Researcher: This site on the Radical SAM C-terminal extension domain-containing protein from Draconibacterium halophilum mixes greasy side chains, charges and exposed backbone. How can a binder cover the nonpolar parts without leaving polar groups buried and unpaired?

The target is: MDAINATAKRGIYTGAHLILGLPGESRETILAHADKMNELPITALKLHQLQLVKGTIMAKQMKTNPEWFQFYTADEYIDLTVDFIERLSPDIAIERFVSQSPKDLLISPDWGLKNFEFVAKVEKRLEERGTWQGKLRAKNE

The starting 65-residue minibinder is: QVKLDRKWFIFFSRNEEDALEAALQLFRERFGDSARRVLRRIEENSDNFELSFQILAQFLWTRLQ

The two are predicted to dock like this:
């Protein structure tokens, strides 16, 4: 399915939302989403972890076929996020790293972290690894 | 404006309310009655953009595999 309405001009605020880690997505596929975001005329990106919500078809599928799902610990998702950020153009502002759903509807994940705590851990991990947004974007060999 | 893709979900809008409404219209056009339950669930929770986004994206995943 091709895009219906693509194209904000460079210099105009345009935001996108992306889930990192839909079922069946390999690490390689997830990281390739950064390359795709770099090709789009977007200025901002909001990242969402996959959230299993009560009453959805996907929540039912998780009970039946848990092997389709990657369940990240917070530490693993922080590393995945840093890996993604390394490939993301520094011209794209990351406006959100994780999202929240109402507690009574959310099945998973529950990492016990507030959004600002998650962001702090990502920033610390970037520093610890000596890396930054865009360091490894598509032109690396 | 809204772009729907089988593997990821992108909204082109600074206003989340407008982005959600545009996505709902595209869902109605693309999927019709087959998305009726999903669309009703979103209308009942319209104040929560993150929840609505998860529900739509997950529905697309199930329909566009």

Modeller: It approaches mainly with its second strand and third helix. All structures and binding effects here are predictions, so experiments might show something different. Each variant is built on and compared with the incumbent, the best design so far.

Researcher: Is the E50D, L51F variant worse at binding than the start?

Modeller: No, it's predicted to be better and becomes the incumbent. On the third helix, Asp50 keeps the salt bridge to target Arg96, while Phe51 adds target Ser101 to leucine's contacts with Val53 and Pro102. The ring may cover these loops better, though neither substitution is isolated.

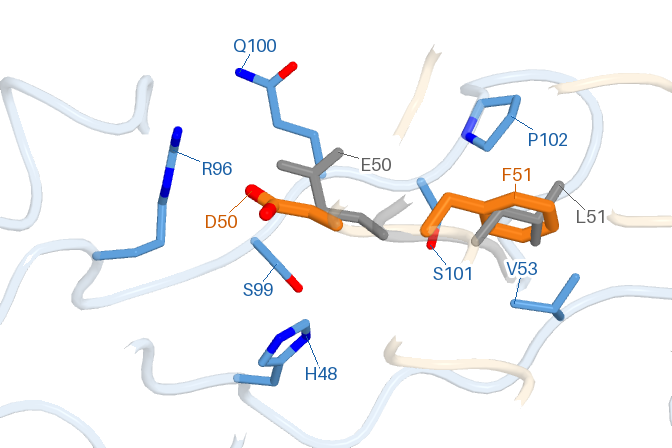
E50D and L51F near target Val53, Arg96 and Pro102, with old side chains gray, new ones orange and target residues blue. These views use one predicted model apiece and draw its polar contacts as dashes; a bond that most other predictions lack is treated as absent in the text.

Researcher: Identify the impact of N45Y on binding strength.

Modeller: Predicted strength is essentially unaffected, so Asn45 stays. This loop residue grazes target Pro102 and Leu105; tyrosine rests against both, without evident benefit.

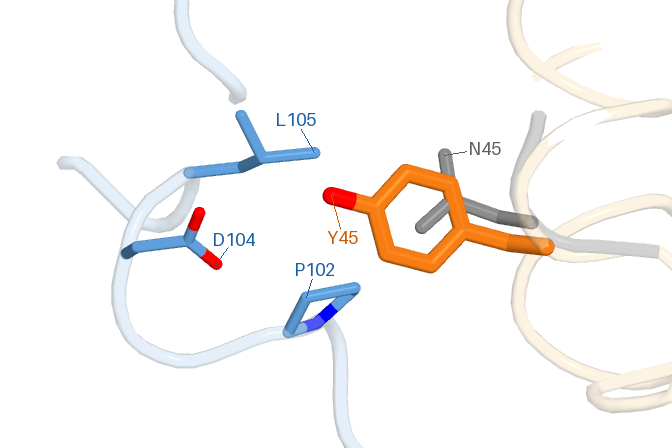
N45Y near target Pro102, Asp104 and Leu105.

Researcher: Does F53T gain or lose affinity?

Modeller: It loses a great deal of predicted affinity. Phe53, on the third helix, lies against target His17, and a small, branched threonine may replace that ring poorly. The variant cannot be placed reliably, so its contacts are unknown.

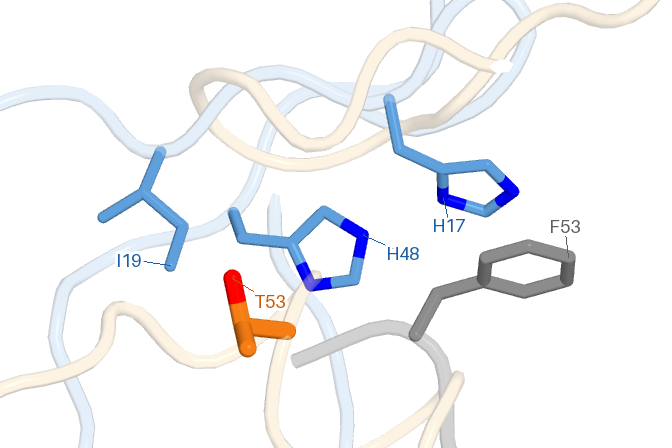
F53T laid onto the incumbent's pose, near target His17, Ile19 and His48.

Researcher: Classify R41Y with N48V: enhancing, neutral or detrimental?

Modeller: Detrimental, as modelled. On the second helix, Tyr41 keeps arginine's hydrogen bond to the target's Lys54 backbone and adds contact with Gly55 and Thr56. Loop residue Val48 loses asparagine's faint contacts. Binder Gln54 also loses its hydrogen bond to target His48, which may contribute.

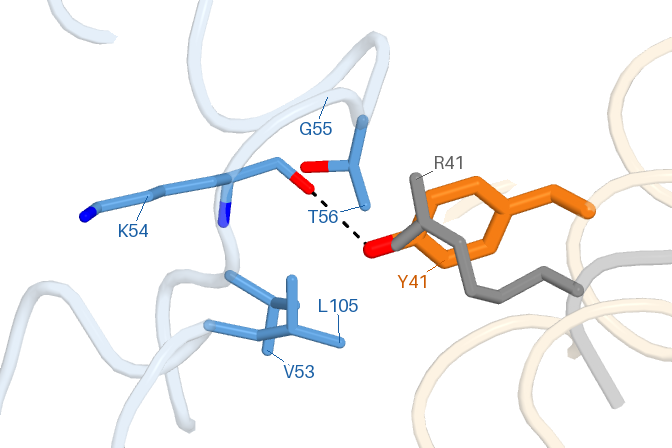
R41Y near target Lys54, Gly55 and Thr56.

Researcher: Is the F11W, N45F, F51N variant worse than the incumbent?

Modeller: Yes, far worse in prediction. Trp11 keeps the strand's backbone bond to target Gly15 but loses packing against Tyr13, Gly15 and Ala16. Binder Asn51 gives up target Val53 and only skims Ser101 and Pro102. Lost nonpolar coverage probably outweighs binder Phe45 settling against target Pro102 and Leu105.

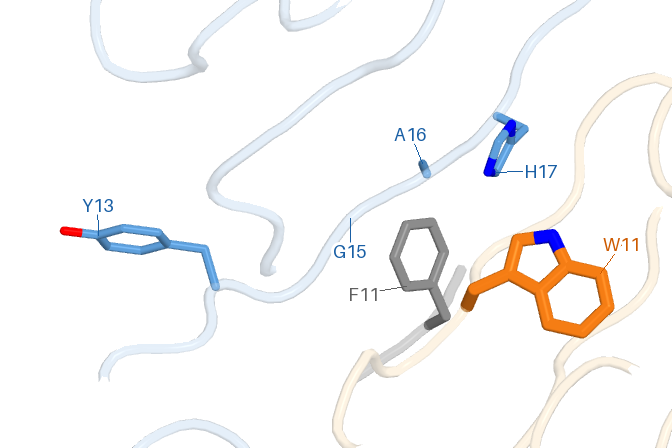
F11W near target Tyr13, Gly15, Ala16 and His17.

Researcher: What do F9K, F11W and E16D do to binding strength?

Modeller: Computed strength decreases. Lys9 loses the backbone bond to target His17, and Trp11 bonds there instead of to target Gly15, shedding its packing. That suggests disturbed strand pairing. On the first helix, Asp16 retains the salt bridge to target Lys46.

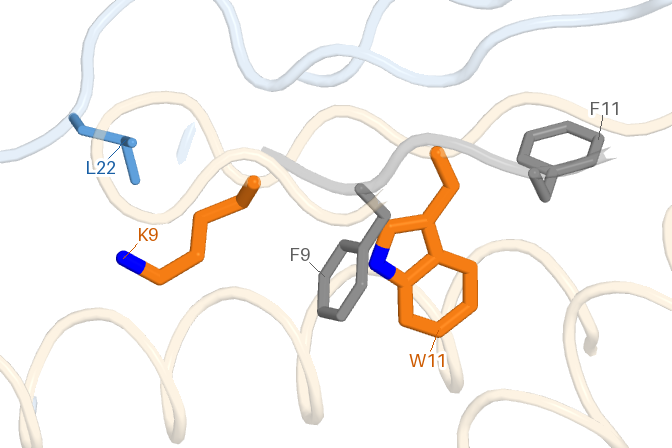
F11W and F9K with target Leu22, the old binder laid onto the new pose.

Researcher: Explain whether W8Y with E16M gains or loses affinity.

Modeller: It loses modelled affinity. On the strand, the smaller Tyr8 keeps target Leu18, Lys36 and Met37 but misses Leu40. Uncharged Met16 meets target Tyr13, surrendering the Lys46 salt bridge and His17 hydrogen bond. Either substitution could be responsible.

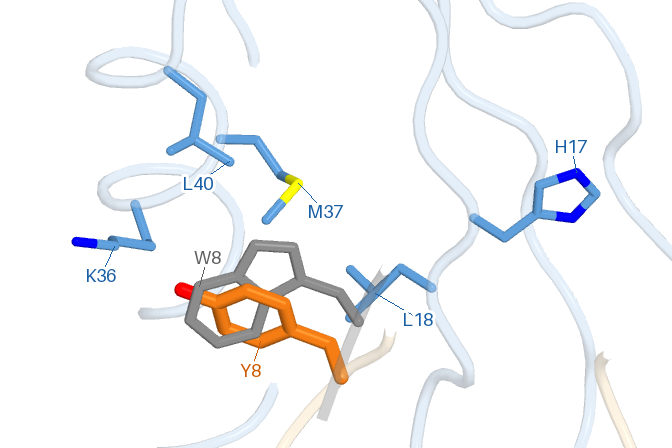
W8Y near target Leu18, Lys36, Met37 and Leu40.

Researcher: Is F53L with Q54N enhancing, neutral or detrimental?

Modeller: Strongly detrimental, by prediction. Leu53 still meets target His17. Its helix neighbour Asn54 keeps target Ile19 but loses glutamine's hydrogen bonds to His48 and the Gln49 and Gln51 backbones. The shorter amide plausibly cannot reach them.

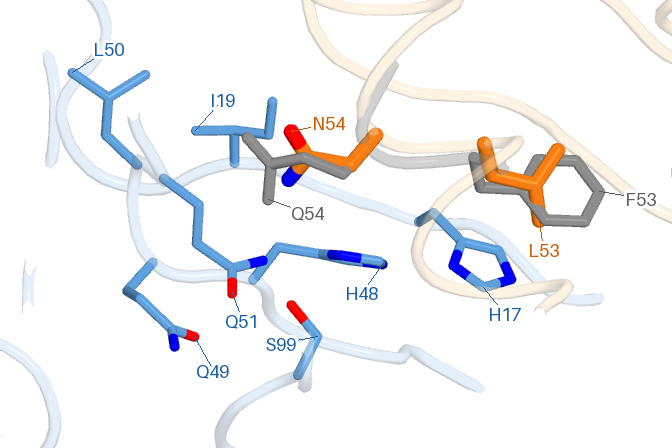
Q54N and F53L near target His17, Ile19, His48 and Gln51.

Researcher: Is the K7P, D50Q, T62S variant worse at binding?

Modeller: No, predicted binding is comparable, and the incumbent stays. Loop residue Pro7 loses the salt bridge to target Glu25. Gln50 loses the one to target Arg96 but hydrogen-bonds to His17. Ser62, like threonine, only brushes target Ile57 and Gln61. Both bridges appear replaceable.

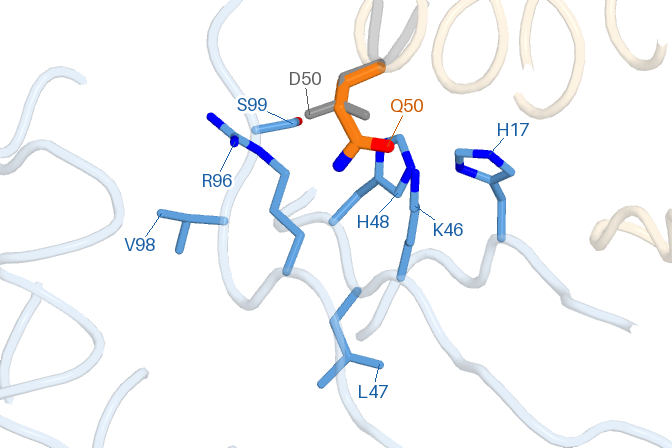
D50Q near target His17, His48, Arg96 and Ser99.

Researcher: Identify the impact of K7Q, N45Q and Q58L.

Modeller: Expected binding strength decreases sharply. On the third helix, Leu58 keeps target Met58 but loses Leu50 and the bond to Gln51's backbone, perhaps leaving that polar group unpaired. The drop comes despite binder Gln7 bonding to target Ile19 through the backbone, and binder Gln45 meeting target Pro102.

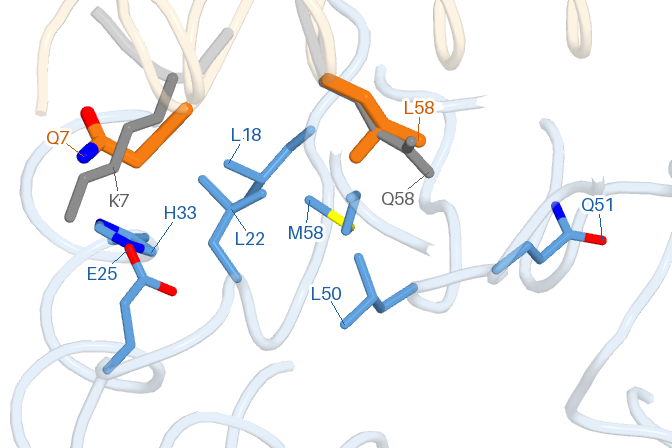
K7Q and Q58L near target Leu22, His33, Gln51 and Met58.

Researcher: Does the W8F, F11S, F51M variant gain or lose affinity?

Modeller: It loses affinity in the model. Phe8 and Met51 keep their predecessors' partners, with methionine adding target Leu105. Ser11 retains only the backbone bond to target Gly15, so the missing ring is a plausible cause.

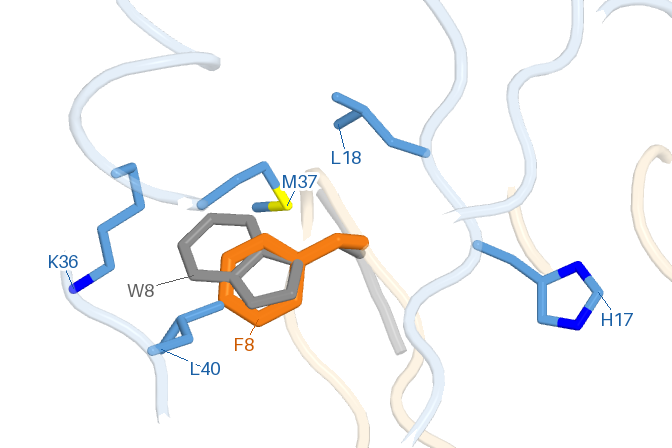
W8F near target Leu18, Lys36, Met37 and Leu40.

Researcher: Classify the effect of F12Y, D50R and F51W.

Modeller: Detrimental to predicted affinity. Arg50 puts a positive charge beside target Arg96, probably turning attraction into repulsion. Loop residue Tyr12 loses phenylalanine's packing against target Ile12 and Thr14, while the bulkier Trp51 finds no new partners.

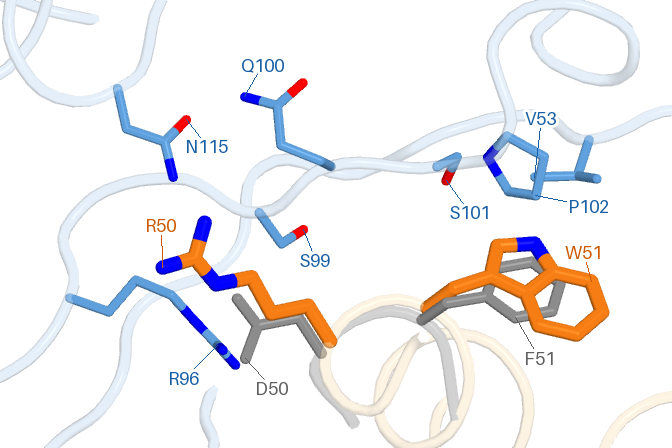
D50R and F51W near target Val53, Arg96, Ser99 and Pro102.

Researcher: Is F51V with I55L worse than the incumbent?

Modeller: Yes, it's predicted to be worse. Val51 reaches target Leu105 but leaves Val53, and Leu55, one helical turn along, also loosens its contact with that valine. Uncovering this nonpolar residue may be the cost.

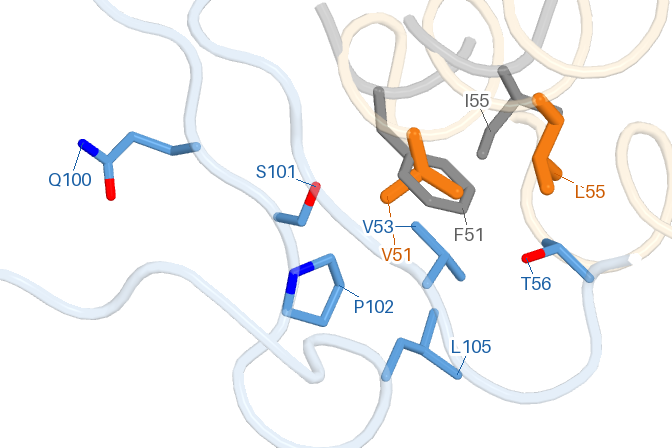
F51V and I55L near target Val53, Pro102 and Leu105.

Researcher: How do F9I, F11Y and Q54H affect binding strength?

Modeller: Predicted strength increases, and all three carry forward. Ile9 preserves the backbone bond to target His17. Tyr11 keeps phenylalanine's contacts, adding a hydrogen bond to target Tyr13 and contact with Lys46. His54 still bonds to target His48 and Gln51, losing the Gln49 bond but gaining Leu50. Rings that both pack and hydrogen-bond may suit this mixed surface, though the credit cannot be divided.

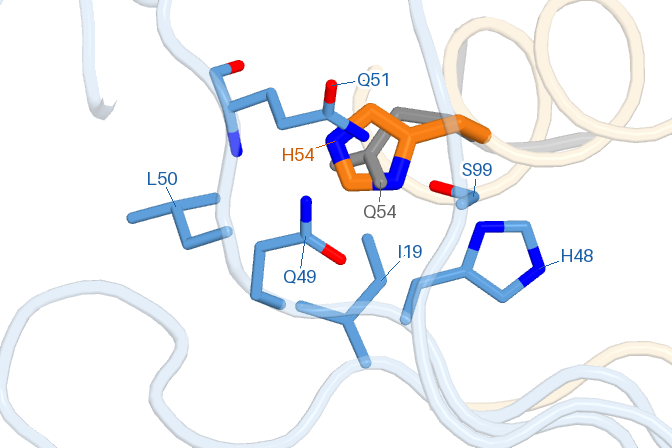
Q54H near target Ile19, His48, Leu50 and Gln51.

Researcher: Explain whether W61Y gains or loses affinity.

Modeller: It gains computed affinity and is kept. Near the third helix's end, Tyr61 covers target Leu22, Pro23 and Met58, as tryptophan does, and hydrogen-bonds to Pro23's backbone. Tryptophan makes that bond in the starting design but not in the incumbent, so the hydroxyl may be better placed for it.

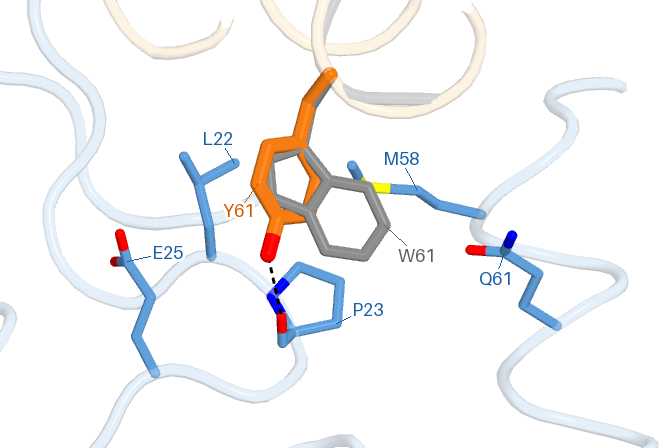
W61Y near target Leu22, Pro23 and Met58.

Researcher: Are K7Y, R41L and T62V together enhancing, neutral or detrimental?

Modeller: Enhancing, as modelled, and they carry forward. Tyr7 keeps target His33 but loses Leu22 and the Glu25 salt bridge. Leu41 gives up the bond to target Lys54, and Val62 keeps threonine's contacts with target Ile57 and Met58. These contacts don't explain the gain.

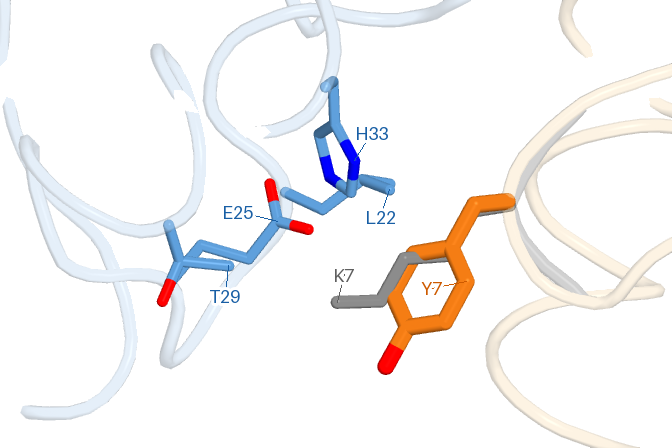
K7Y near target Leu22, Glu25 and His33.

Researcher: Which design is best overall?

Modeller: This last variant, predicted to bind far better than the start, with a confidently modelled interface. It carries K7Y, F9I, F11Y, R41L, E50D, L51F, Q54H, W61Y and T62V.

Its sequence is: QVKLDRYWIIYFSRNEEDALEAALQLFRERFGDSARRVLRLIEENSDNFDFSFHILAQFLYVRLQ

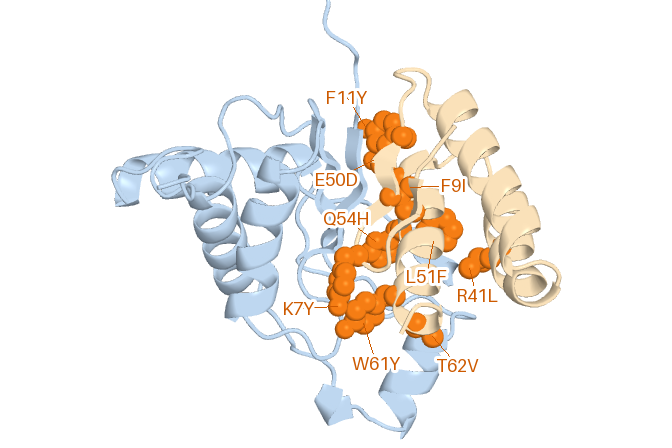
The final complex, with the target pale blue, the binder pale orange and side chains that differ from the start as orange spheres.

Researcher: What does this target want from a binder?

Modeller: Along the binder's strand, the predictions favor backbone pairing from positions 9 and 11 to target His17 and Gly15. They also favor tryptophan at 8 against target Leu18, Met37 and Leu40, and tyrosine at 11 beside target Tyr13. Nearby, an acid at binder position 16 complements target Lys46.

On the third helix, they favor phenylalanines at 51 and 53, covering target Val53 and His17 respectively. Binder His54, Gln58 and Tyr61 each combine packing with a hydrogen bond to target backbone, and position 50 accepts aspartate or glutamine.

They disfavor threonine at 53, and variants carrying lysine at 9, tryptophan or serine at 11, arginine at 50, replacements for Phe51, a shorter amide at 54 or leucine at 58. Only the threonine warning rests on a lone substitution, so the others are less certain.